Scientist: The target is an acyl-CoA thioesterase from Nitriliruptor sp., possibly just one domain of it. Where does the minibinder sit, given these sequences?

Target: MPTTLRVRFHELDPYGHVNHAVYLTYLEVARIDHLAARGIDLLELAGRTGAQLVVAGIEVDELAAAVAGDELTVTCTLQERRRASARFVQEIHREASVLVRARVRTAMIDPAGRAVALPEELVTAMEGPVAR

Starting binder: SESVKQELARLYREQYGDDFDEEEFEEMLKEADELFFAPYYNDEQAYLIIKVEFPTGGNRKRYHFIFFRVPKELAESLIEEFNS

Co-folded model of the target and the binder:
Amino acid sequence: MPTTLRVRFHELDPYGHVNHAVYLTYLEVARIDHLAARGIDLLELAGRTGAQLVVAGIEVDELAAAVAGDELTVTCTLQERRRASARFVQEIHREASVLVRARVRTAMIDPAGRAVALPEELVTAMEGPVAR
Amino acid sequence: SESVKQELARLYREQYGDDFDEEEFEEMLKEADELFFAPYYNDEQAYLIIKVEFPTGGNRKRYHFIFFRVPKELAESLIEEFNS
Repeated sequence: MPTTLRVRFHELDPYGHVNHAVYLTYLEVARIDHLAARGIDLLELAGRTGAQLVVAGIEVDELAAAVAGDELTVTCTLQERRRASARFVQEIHREASVLVRARVRTAMIDPAGRAVALPEELVTAMEGPVAR
Repeated sequence: SESVKQELARLYREQYGDDFDEEEFEEMLKEADELFFAPYYNDEQAYLIIKVEFPTGGNRKRYHFIFFRVPKELAESLIEEFNS
């Protein structure tokens, strides 16, 4: 389920390009939206379980630059799920053009900083259809 | 800074276990460009971040970030040694 957003002027670096940290934020919002559409509130899950779904790694291809005023669509697709982690493939589009392609590894991390099994409800949500 | 890379591999294995490909991680470390930290909400921990940026042609940019949560003092020492 794609997320639509608009590039803001303050999101540009001094050279007029979207800061790569901003792209990471766009990708995060889309992952949050992906799980929310499937019934998972990550903040609520973390509070209840004591473990957090965090980003362990991100690979990013910036294929073309976004500029202020661009309306972007951010996709999120589960590529692979393991016991304690999941990998998402994400793209940022301006109309038909792909501006950014990313692969994001997430991991479920307990308070001690150790990877723990993904909660069953999170697994079901990641692999399931959009909830109501 | 082979000793830093060995410590990063130890932290990676300790934190992420069997869910991550250790061999792939070590290959990427050979190409690591930058090591820095970001604040964590308590003052005893930090995010240690490994950035790898790959040369590409034209307007294309490719980079990879890896994130660890570590004691702040360890992050500071690793970053200092890596950048020396």

Colleague: Mostly on the target's strands. The binder's third strand pairs with the target backbone from A56 to E62, while its first helix and following loop cover target A56, S85, A107 and I109. The structures and binding effects are computed, not measured, and may be mistaken.

Scientist: Call the best design so far the parent sequence. Would the Y16L variant be preferred over it?

Colleague: No; neither is predicted to bind better. In the binder's first helix, tyrosine rests against target A56, A107 and I109, whereas leucine meets R105. Binder Y12 moves onto target A56, perhaps compensating.

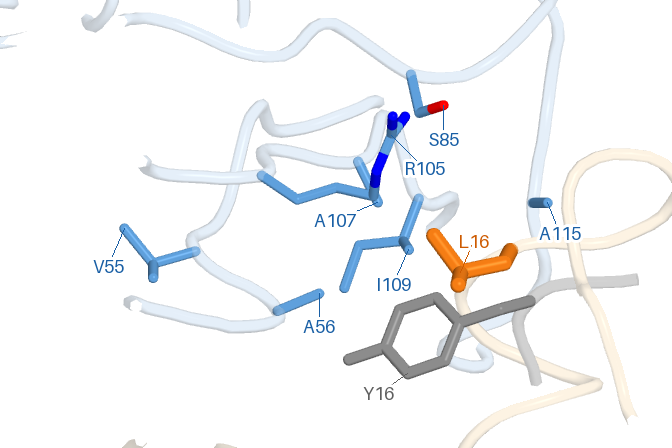
Y16L near target A56, R105, A107 and I109, with the old side chain gray, the new one orange and target residues blue. These views use one predicted model apiece and draw its polar contacts as dashes; a bond that most other predictions lack is treated as absent in the text.

Scientist: Is binding increased, decreased or unchanged by F20L?

Colleague: Unchanged, in the prediction. This loop phenylalanine touches target A56, S85, R105 and A107. The smaller leucine retains only R105, suggesting the ring is dispensable.

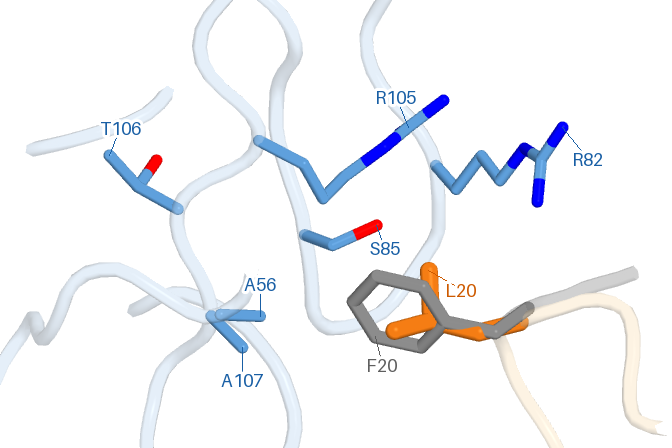
F20L near target A56, S85, R105 and A107.

Scientist: What's the verdict on D19V with F65Y?

Colleague: No real change is expected. Valine trades the loop aspartate's hydrogen bonds with target R82 through S85 for packing against S85, R105 and A107. In the third strand, tyrosine keeps the backbone bond to target I58 but loses contact with H20 and L24.

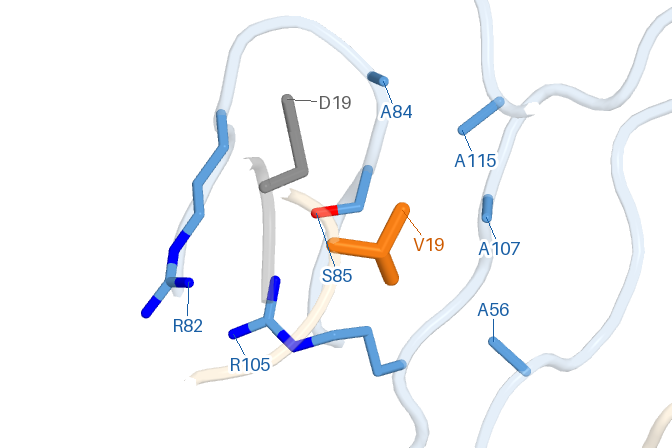
D19V near target R82, A84, S85, R105 and A107.

Scientist: How do E24R and I66K together alter recognition?

Colleague: Modelled recognition is unchanged. In the second helix, arginine turns a like-charge encounter with target E59 into a salt bridge, yet the pair brings no benefit. Binder position 66 only grazes target A56 and G57 with either side chain.

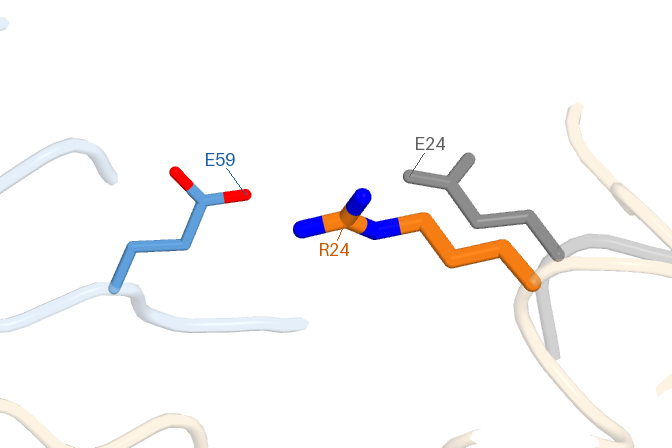
E24R near target E59, with the old binder laid onto the new pose.

Scientist: Could F20Q with K51R weaken the interaction?

Colleague: Unlikely; it is predicted to stay similar. Glutamine, like leucine, keeps only target R105, so this loop position seems to accept a polar residue too. In the second strand, lysine and arginine alike hardly reach target H20.

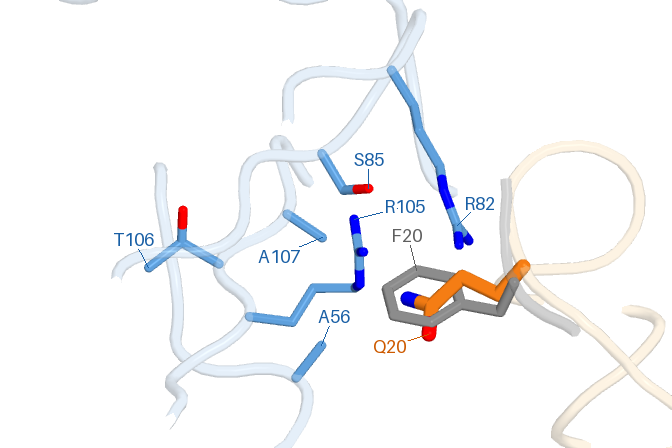
F20Q near target A56, S85, R105 and A107.

Scientist: Would E24D be preferred over the parent sequence?

Colleague: No; their computed binding is comparable. The shorter aspartate leaves target E59 and finds no lasting partner, suggesting the original repulsion costs little.

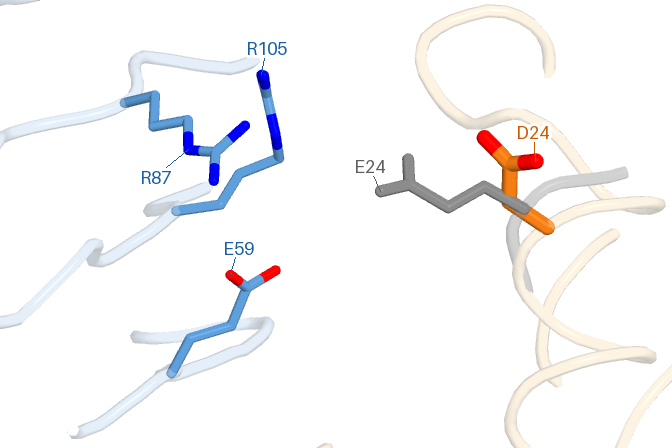
E24D near target E59, R87 and R105.

Scientist: How would you classify R62E with Y63E?

Colleague: Predicted binding is unchanged. Binder position 62 swaps a salt bridge with target D61 for one with R103, though it now lies near the like-charged E59. Position 63 gives up its aromatic packing, but hydrogen-bonds to target H20 and stays paired with V60. Gains and losses along this strand may cancel.

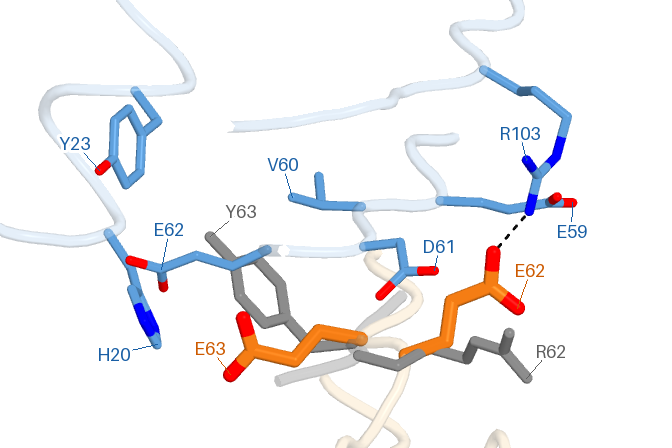
R62E and Y63E near target H20, E59, V60, D61 and R103.

Scientist: What's the verdict on Y63M?

Colleague: Indifferent, with no real change predicted. Methionine loses tyrosine's packing against target V60 and E62 and its hydrogen bond to E62. It still touches target H20 and keeps the backbone bond to V60, which may be enough.

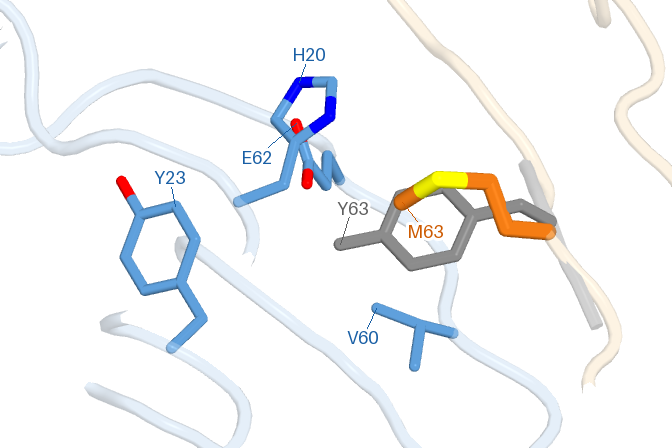
Y63M near target H20, Y23, V60 and E62.

Scientist: How does K61Y alter recognition?

Colleague: Recognition is predicted to worsen. This third-strand residue keeps its backbone bond to target E62, but no longer nestles against it. A flexible, positive lysine may suit that acidic neighbour better than a bulky, neutral ring.

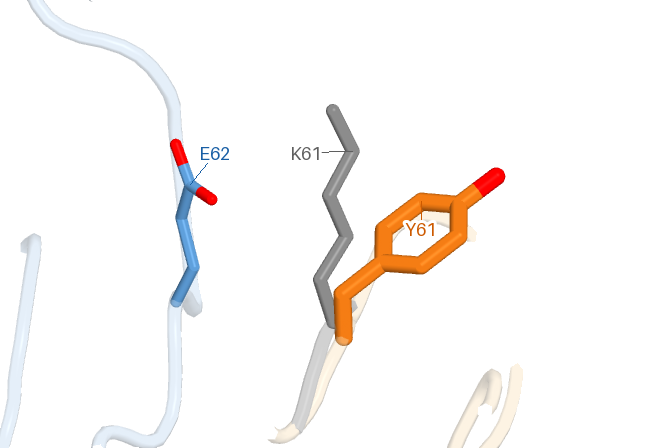
K61Y beside target E62.

Scientist: Could Y16M weaken the interaction?

Colleague: Unlikely; the modelled binding stays similar. Methionine preserves tyrosine's nonpolar contacts with target A56 and A107 and exchanges I109 for R105. As with leucine, binder Y12 settles against target A56, possibly making up for the missing ring.

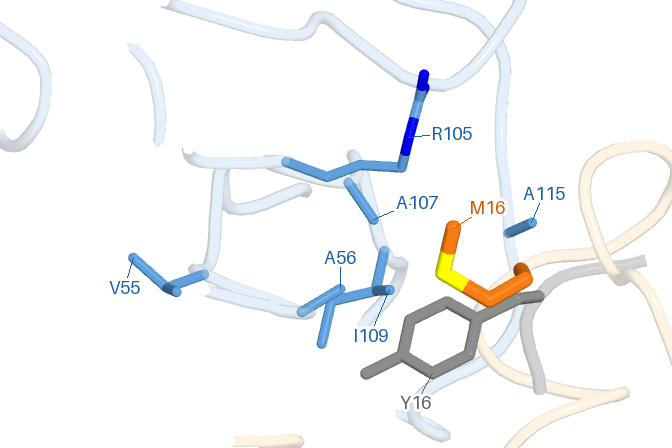
Y16M near target A56, R105, A107 and I109.

Scientist: Would the E24A variant engage the target better?

Colleague: No; neither has a predicted advantage. Alanine removes the negative charge beside target E59 and makes no persistent contact. Together with arginine and aspartate, it suggests that charge matters little here.

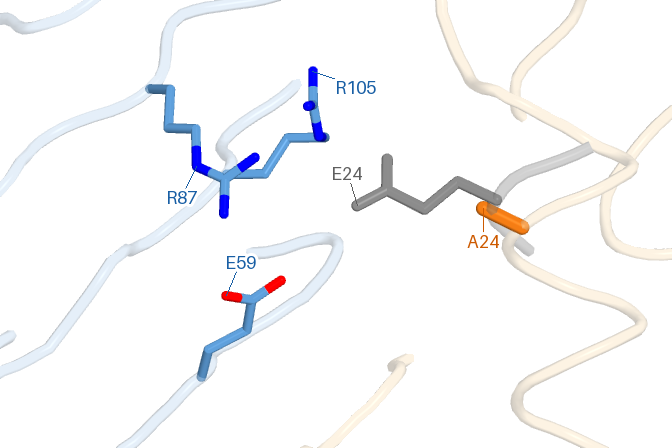
E24A near target E59, R87 and R105.

Scientist: Does F67M increase binding, decrease it or leave it unchanged?

Colleague: It decreases predicted binding. Both strand residues lie against target V55 and bond to the A56 backbone. Binder F20 loses target S85, but that also happens in neutral variants, so the contacts don't explain the drop. Perhaps the flat ring fits this nonpolar patch more snugly.

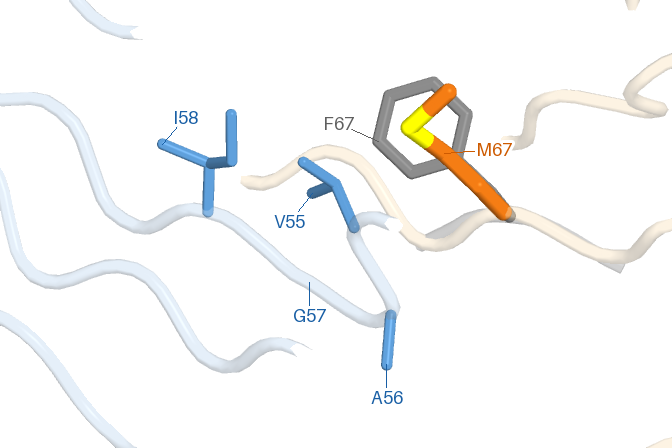
F67M near target V55, A56, G57 and I58.

Scientist: What's the verdict on E14Q with Y16F?

Colleague: Unfavorable: weaker binding is expected. In the first helix, glutamine replaces the salt bridge to target R114 with a backbone hydrogen bond. Phenylalanine, lacking the hydroxyl, keeps target A56 and I109 but loses A107. Other variants tolerate those losses, so the cause is unclear, and neither edit can be blamed alone.

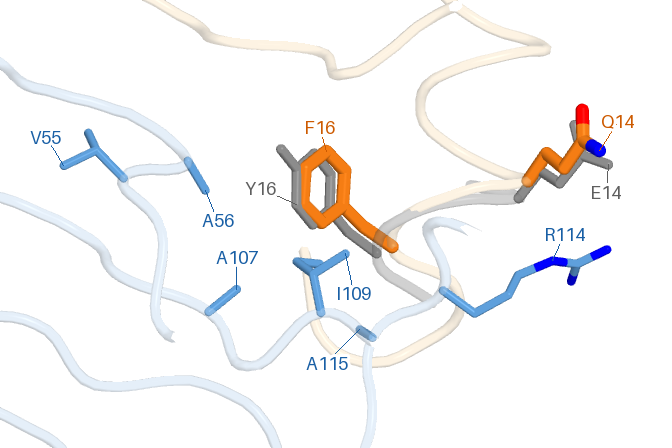
E14Q and Y16F near target A56, A107, I109 and R114.

Scientist: How do K61F and R69D together affect recognition?

Colleague: It worsens in the prediction, and the binder shifts. Position 61 now pairs with target V60 instead of E62 and leans on H20. At position 69, arginine's hydrogen bonds to the target D110 and P111 backbone vanish, and aspartate merely brushes A112. Binder F20 also loses most of its packing. This echoes K61Y, but either edit could be responsible.

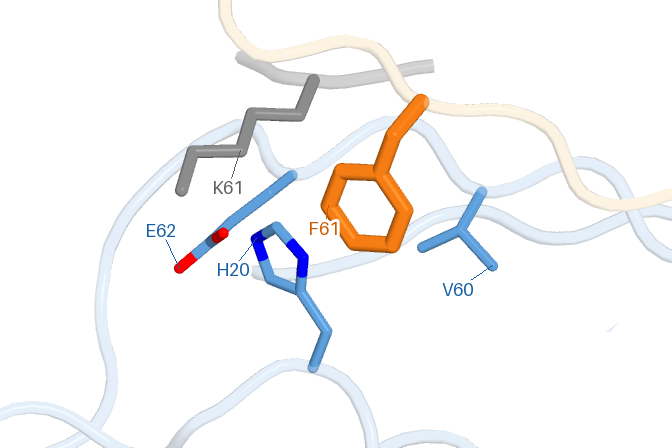
K61F near target H20, V60 and E62, with the old binder laid onto the new pose.

Scientist: Could I79V weaken the interaction?

Colleague: Unlikely; it is predicted to strengthen it, and this variant replaces the starting design as the parent sequence. Neither side chain, in the third helix, holds any lasting contact with the target. Elsewhere, binder R69 moves from target D110 and P111 to G113, and binder E14 loses its salt bridge. The smaller valine might adjust the binder's internal packing, but the contacts give no clear explanation.

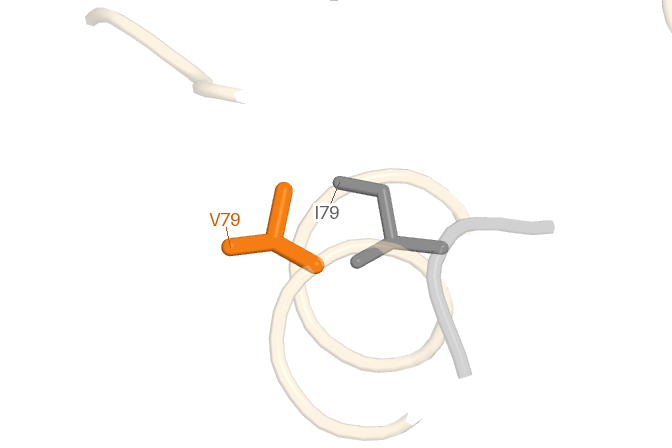
I79V, with no target residue close enough to be drawn.

Scientist: Would adding Q15M and D19E be preferred over that parent sequence?

Colleague: Yes, the variant is predicted to bind better, and both edits are kept. In the first helix, methionine retains the backbone bond to target A115 and adds nonpolar contact with I109. The longer glutamate preserves the loop's hydrogen bonds to target R82, A84 and S85, though it no longer rests against R82. Binder E14 regains its bridge to target R114, and binder F67 gains packing on target A56. The two edits' contributions can't be separated.

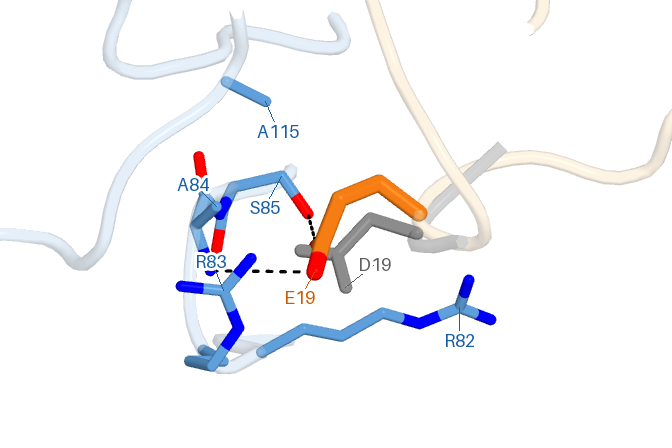
D19E near target R82, R83, A84 and S85.

Scientist: Which design is best overall?

Colleague: The one carrying Q15M, D19E and I79V. It is predicted to bind far better than the start, with a confidently modelled interface.

Its sequence is: SESVKQELARLYREMYGDEFDEEEFEEMLKEADELFFAPYYNDEQAYLIIKVEFPTGGNRKRYHFIFFRVPKELAESLVEEFNS

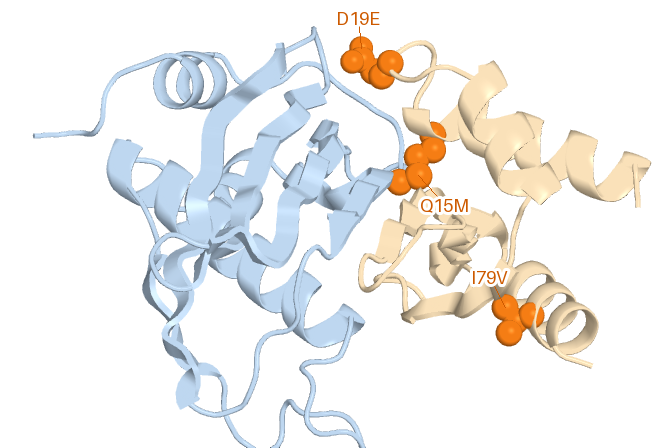
The whole final complex, with the target pale blue, the binder pale orange and the Q15M, D19E and I79V side chains as orange spheres.

Scientist: So what does this target want from a binder?

Colleague: The predictions favor a strand whose positions 61, 63, 65 and 67 pair with the backbone of target E62, V60, I58 and A56. Along it, they prefer lysine at 61 beside the target's acid and phenylalanine at 67 against its nonpolar patch, while 63 is more forgiving.

On the binder's helix and loop, they favor the combination of a hydrophobic methionine at 15, reaching target I109, and a hydrogen-bonding glutamate at 19, meeting target A84 and S85. Binder position 16 accepts tyrosine, leucine or methionine, and valine is preferred at 79, away from the interface. Binder positions 20 and 24 tolerate every replacement tried, without gain.

They argue against tyrosine at 61, methionine at 67, and the pairings of E14Q with Y16F and K61F with R69D.